The target is a DUF2384 domain-containing protein from Variovorax, possibly one domain of a longer chain. The binder is a nanobody, a single antibody domain that reaches its target mainly through three loops, CDR1, CDR2 and CDR3.

Target sequence: MDQAPTQRPLHDPAGQGTADHRRLAQQLCDVVDGREILSPAKFIEMVGMDLDSFASNAHVHRSTVIRAPGAESIQSHIRTSLQVLAAVTTVSGGALKSAVFWYRNEPLAPFNYKTAESLVAEGRAADVLNLLESYQAGFVG
Starting nanobody: QVQLVESGGGLVQPGRSLRLSCAASGYSIGLFSVAWYRQAPGKQRELVASIAGGSRTNYADSVKGRFTISRDNGKNTVYLQMNSLKPEDTAVYYCNVNGGEYWGQGTQVTVSS

Predicted structure:
């Protein structure tokens, strides 16, 4: 059971977003019960959130985060959240701190002024990524 | 490196207008909220106006109806149109991106007869 596809490598065929995705994923890597996972604790620290907020966003009880951090619901939530954070850094050219602030606080007009964090928690990360792609296309001169 | 450059300040008579610009380089600000703050001598810095990455704007009560914030993402620039200026509007005006992450050096606005 040591090789389970519990996380999908972050891959961007365009190349520049791949470095951002890989760097973020590597910062979150941990080994639990002999298996590599994306660490919720490291994600919480990276984003500056708390355990209760993370558990709420991932739709799990906080005890699940502590006792079963490799659970697919948790891993999927981290993966999609990282995709958004990395995409913001790619589109803006800004630092991770800029992406985190945007992710948590920027009201998104096309989505009734919900934040990216809220949309990802609702399972709508794809909508956020599509929005970011449209900004990138619009800024290419 | 990220730079924000404010411009458009100056000395004007009461009742006149100025347009401030905040031009960004090294950073595409179109996704982010941008705000104008001002600081008068001996006073705390205060929010004047903000514009979200979309189009939602917000204004301090003291400037509502007189000041208009706008953005031109193609120029990576945010503007503050200041009409009906009063001596009380005298301050250094700063632009700010993404909730305080980046600040410009400021531009002086002086309203005096």

Residues are numbered sequentially along each chain, not by an antibody scheme. The site on the target combines helical residues (V88, V91, S92, K97, S98, F101, W102, L132, Y135, Q136) with loop residues (G93, A95, E106, P107, L108, A109, Y113, F139). It is largely greasy and aromatic, with a positive charge at K97 and a negative one at E106. Every structure and every verdict on binding below was computed, and none has been tested in the laboratory.

Each round altered the best design so far, and the result was compared with that design.

## Round 1: S28I

In CDR1, binder S28 lay against target S92, and the two backbones were hydrogen-bonded. The change put a greasy isoleucine there. It was expected to reduce affinity, so the starting design stayed in place. I28 touched V91 and F139, but the backbone bond with S92 was gone, and neighboring Y27 lost its contact with G94. The new greasy contacts probably did not repay the lost hydrogen bond.

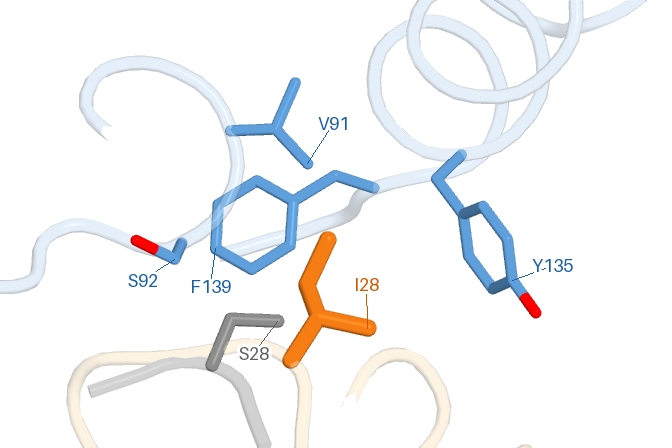
Close-up of S28I near target residues V91, S92, Y135 and F139, with the old side chain in gray, the new one in orange and the target in blue. Throughout, dashed lines are the polar contacts of just the one model drawn; some don't hold up in repeat predictions, and the text doesn't count them.

## Round 2: G99R

G99, in CDR3, only grazed target F101. Arginine brought length and positive charge. Affinity was expected to stay about the same, and the change was not carried forward. The R99 side chain hydrogen-bonded to the backbone of N105 and touched E106 and P107. Elsewhere, L31 lost its backbone bond to W102 and S33 lost its backbone bond to E106. Gains and losses may simply have offset each other.

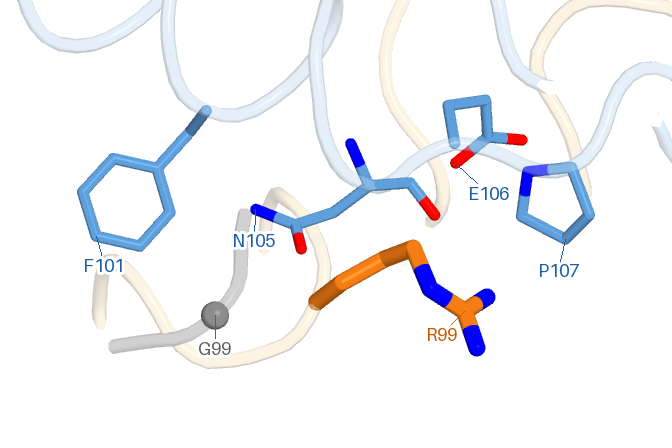
Close-up of G99R with target residues F101, N105, E106 and P107.

## Round 3: G53S/E101D

G53, in CDR2, gave a backbone hydrogen bond to target E106. E101, in CDR3, hydrogen-bonded to S98 and rested against it. This pair of changes was expected to enhance affinity and became the best design so far. S53 kept the backbone bond and added a side-chain hydrogen bond to E106, while D101 kept both interactions with S98. The extra polar contact with E106 is a plausible reason, though the two changes were not tested apart.

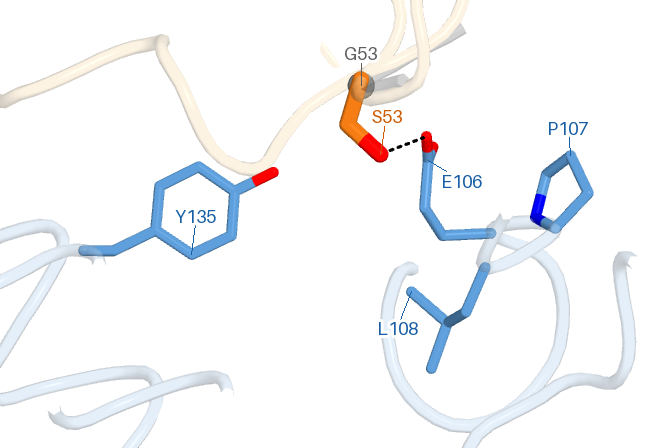
Close-up of G53S with target residues E106, P107, L108 and Y135.

## Round 4: N98L

N98, in CDR3, used its side chain to hydrogen-bond to the backbone of target S98, and it also touched F101. Leucine cannot make that bond. Even so, the change was expected to enhance affinity, and it was kept. L98 still met F101, and the whole binder settled slightly differently: D101 formed a salt bridge with K97, F32 reached S98, and the G30 backbone bonded to Y135, while S28 lost its backbone pairing with S92. A greasy side chain probably suits aromatic F101 better than a polar one.

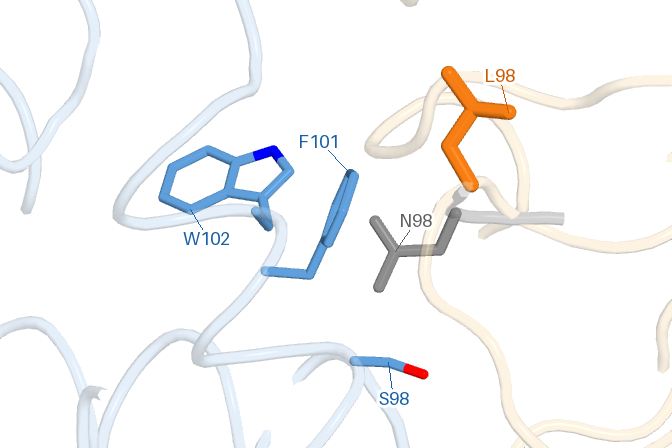
Close-up of N98L with target residues S98, F101 and W102.

## Round 5: G26Y/G54M

G26 in CDR1 and G54 in CDR2 each made only slight contact, with target F139 and A109 respectively. Both were replaced by much larger residues. Together they were expected to reduce affinity greatly, and neither was kept. M54 did gain contact with A109 and Y113, but Y26 found no lasting partner, and the G30 bond to Y135 and the F32 contact with S98 disappeared. Added bulk may have disturbed the neighboring contacts, but which change did the harm cannot be told.

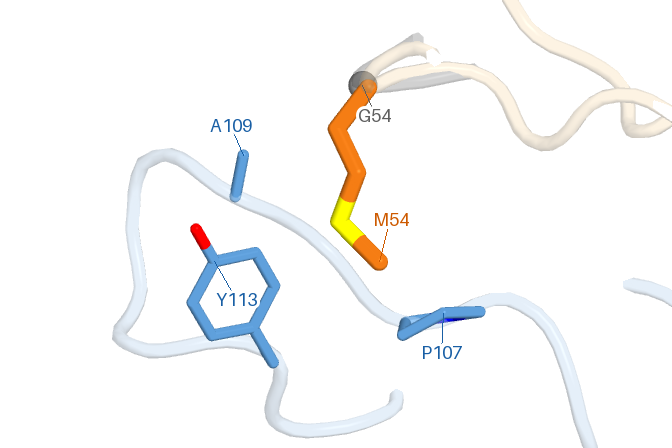
Close-up of G54M with target residues P107, A109 and Y113.

## Round 6: A52T

A52, in CDR2, just brushed target E106. Threonine is somewhat larger and carries a hydroxyl. The change was expected to enhance affinity, and it joined the best design so far. T52 now rested against P107, a contact that alanine was probably too small to make.

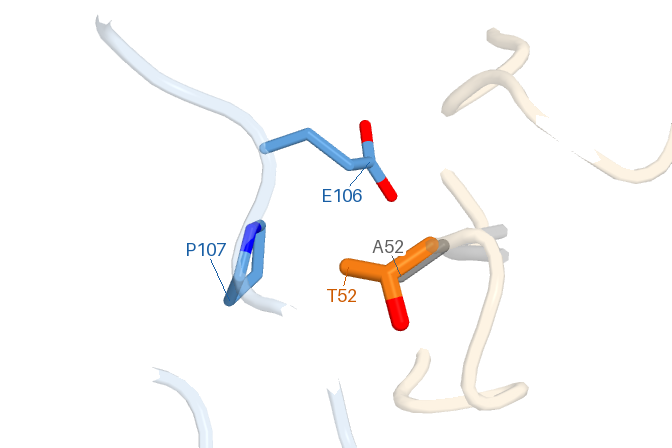
Close-up of A52T with target residues E106 and P107.

## Round 7: L31D/G100V

L31, in CDR1, sat among target V91, W102, L132 and Y135, with its backbone hydrogen-bonded to W102. G100, in CDR3, lightly touched S98. The pair of changes was expected to reduce affinity greatly and was dropped. The model gave no reliable placement for this variant, so there are no new contacts to read. A negative charge is a poor match for such greasy surroundings, which may explain much of the loss, though G100V could have contributed.

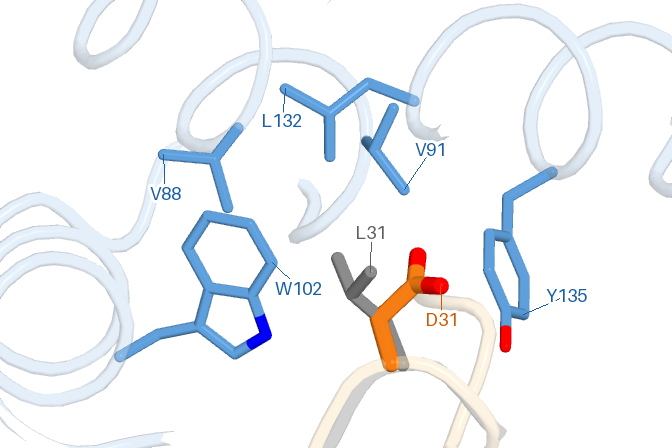
L31D laid onto the earlier design's pose, with target residues V88, V91, W102, L132 and Y135.

## Round 8: S28I/L31I/G100S

By now S28 was touching target F139, L31 held the contacts just described, and G100 still lay lightly by S98. The three changes together were expected to enhance affinity, and all were carried forward. I28 paired backbone to backbone with V91 and touched V91, Y135, Q136 and F139. I31 matched the contacts of L31, and S100 added little. V2 gained S98 and N76 gained F139, while G30 lost its bond to Y135. The wider greasy contact of I28 is the likeliest reason. S28I alone had looked unfavorable in the starting design, so its value seems to depend on its surroundings.

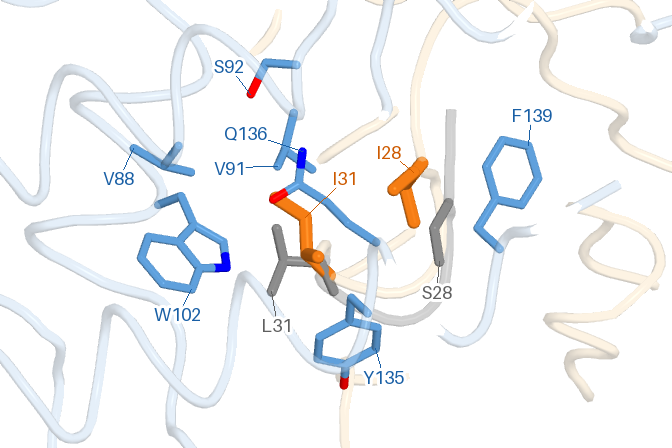
Close-up of L31I and S28I with target residues V88, V91, S92, W102, Y135, Q136 and F139.

## Round 9: G54S

G54 was again the site of change, still just grazing target A109. Serine is a small step up in size. Yet affinity was expected to be greatly reduced, and glycine was retained. S54 made fuller contact with A109, and V2 lost its contact with S98. These contacts do not account for so large a drop.

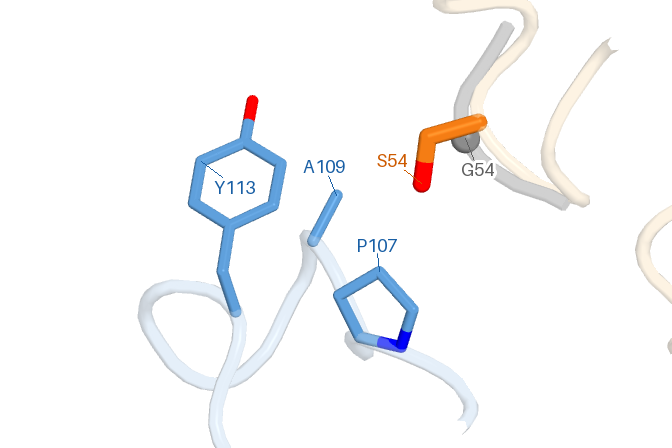
Close-up of G54S with target residues P107, A109 and Y113.

## Round 10: I31M

I31 lay against target V91, W102, L132 and Y135 and kept its backbone bond to W102. Methionine is also greasy, but longer and more flexible. The change was expected to reduce affinity and was not kept. M31 preserved every one of those contacts, but I28 lost both its backbone bond and its side-chain contact with V91, and V2 lost S98. The longer side chain may have crowded its neighbors.

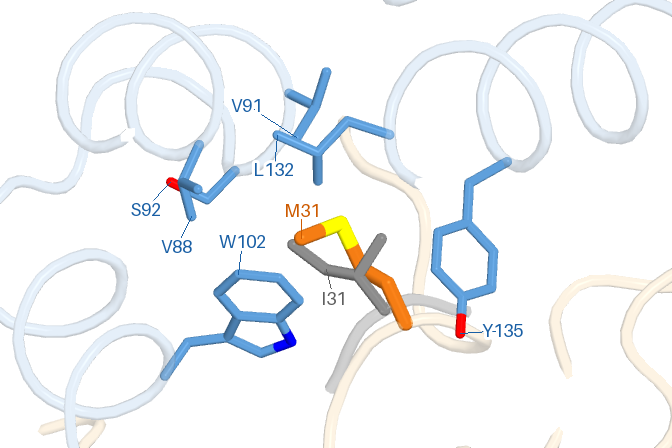
Close-up of I31M with target residues V88, V91, S92, W102, L132 and Y135.

## Round 11: G26W/I28W/L98V

G26 now lightly touched target G93, I28 held V91, Y135, Q136 and F139, and L98 met F101. The three changes were expected to reduce affinity greatly, and all were set aside. W28 kept only Y135 and F139 and lost the backbone bond with V91. W26 had no steady contact, V98 still touched F101, and V2 and F32 both lost S98. Tryptophan's bulk may be too much for this part of CDR1, but the three effects cannot be separated.

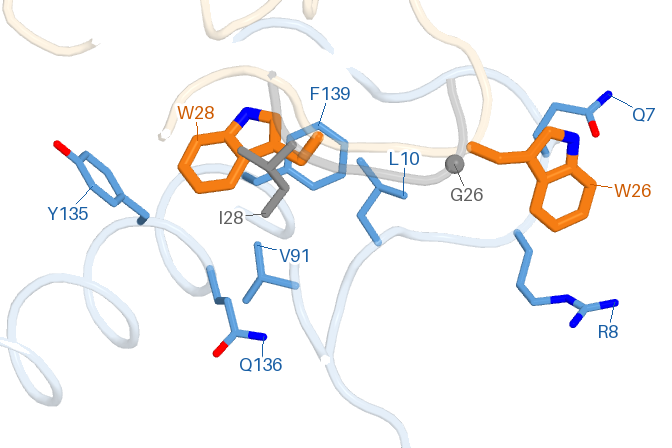
Close-up of I28W and G26W with target residues Q7, R8, L10, V91, Y135, Q136 and F139.

## Round 12: F32L

F32, in CDR1, touched target S92, S98 and W102. Leucine is greasy too, but has no aromatic ring. The change was expected to reduce affinity, so F32 stayed. L32 kept S92 and W102 but lost S98. Q1, V2 and Y27 picked up new contacts with A95 or G93, evidently without making up the difference. The missing ring, which had faced aromatic W102, is a reasonable explanation.

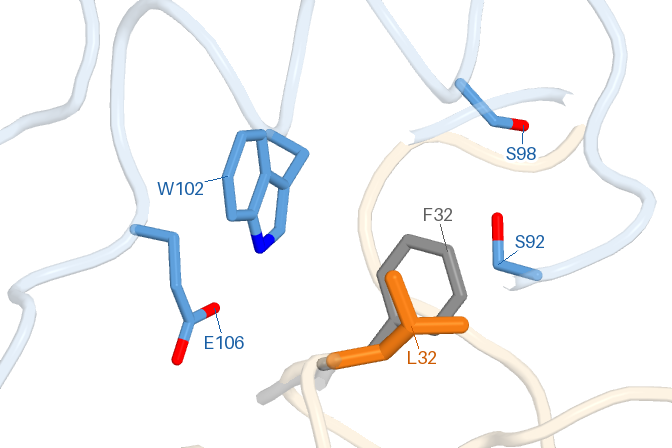
Close-up of F32L with target residues S92, S98, W102 and E106.

## Round 13: G26Y/S33V

G26 made its faint contact with target G93, while S33, also in CDR1, hydrogen-bonded to E106 through both backbone and side chain. The pair was expected to reduce affinity greatly and was rejected. Again the variant had no dependable modelled placement. Valine's side chain cannot hydrogen-bond to E106, which probably hurt, but G26Y may share the blame.

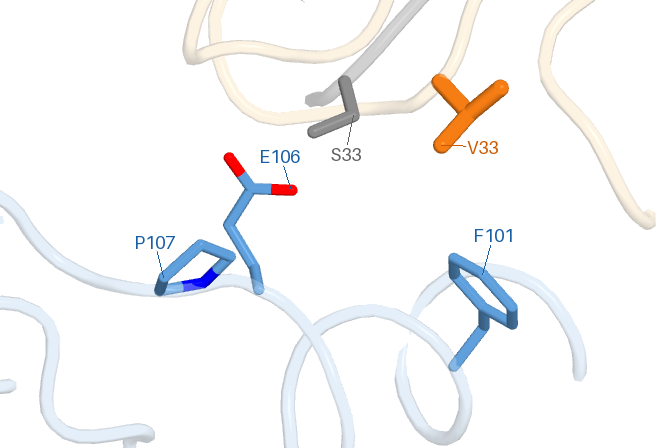
Close-up of S33V with target residues F101, E106 and P107.

## Round 14: I31L/S53A/R56E

I31 sat in its greasy surroundings, S53 bonded to target E106 through backbone and side chain, and R56, in CDR2, lay against Y113. The three changes were expected to reduce affinity greatly, and none was kept. L31 lost its side-chain contact with W102, A53 lost the side-chain bond to E106, and V2 lost S98. E56 actually gained a hydrogen bond to Y113. The lost polar contact at position 53 may have mattered, but the loss cannot be assigned to any single change.

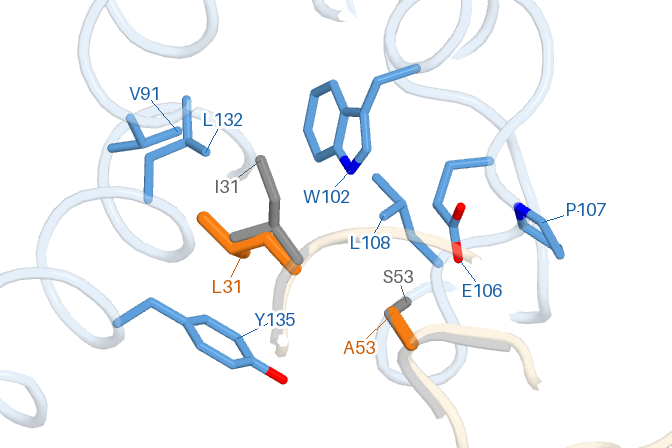
Close-up of I31L and S53A with target residues V91, W102, E106, P107, L108, L132 and Y135.

## Round 15: G26F

G26 was changed on its own this time, from its light contact with target G93 to a large aromatic residue. The change was expected to reduce affinity, and glycine remained. F26 merely grazed R8, while I28 lost its backbone bond with V91, and V2 and F32 lost S98. A bulky ring here probably disturbs neighbors that do more of the work.

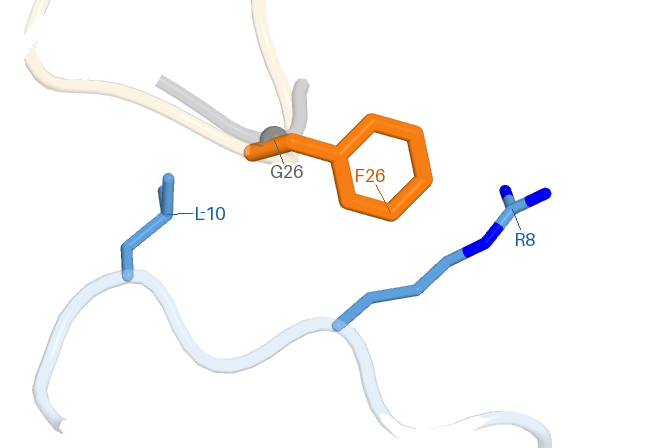
Close-up of G26F with target residues R8 and L10.

## The final design

The overall best was the design from round 8, which carries S28I, L31I, A52T, G53S, N98L, G100S and E101D. Its affinity was expected to be greatly enhanced over the start.

Final sequence: QVQLVESGGGLVQPGRSLRLSCAASGYIIGIFSVAWYRQAPGKQRELVASITSGSRTNYADSVKGRFTISRDNGKNTVYLQMNSLKPEDTAVYYCNVLGSDYWGQGTQVTVSS

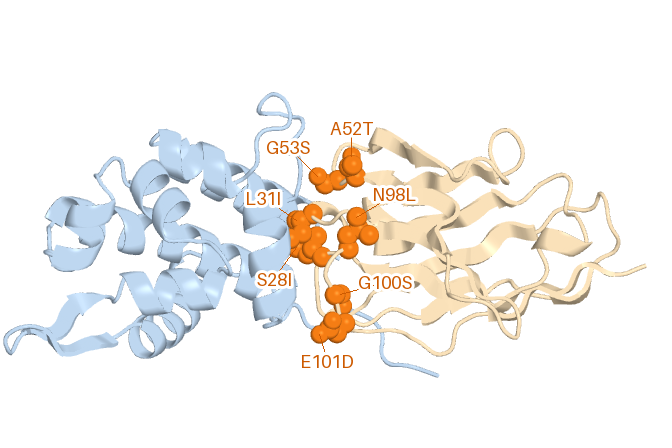
The whole final complex, with the target in pale blue, the binder in pale orange and the side chains that differ from the start shown as orange spheres.

## What this target wants from a binder

The predictions favor a greasy CDR1 against the target's helices. Position 31 suits isoleucine or leucine, facing V91, W102, L132 and Y135; methionine looked worse, and aspartate appeared only in a pair that fared badly. Position 32 favors phenylalanine over leucine. Position 28 favors isoleucine in the final setting, though not in the original one.

Around E106, the predictions favor small side chains that can hydrogen-bond: serine at 33 and, with less certainty, at 53. Threonine at 52 adds contact with P107. In CDR3, leucine at 98 suits F101, and aspartate at 101 can pair with the positive charge of K97, although its own contribution was never isolated.

Positions 26 and 54 are best left as glycine. Phenylalanine at 26 and serine at 54 each looked harmful alone, and the larger replacements appeared only in combinations that also did poorly. The broader lesson is that a new contact is worth little if it costs the binder its established ones.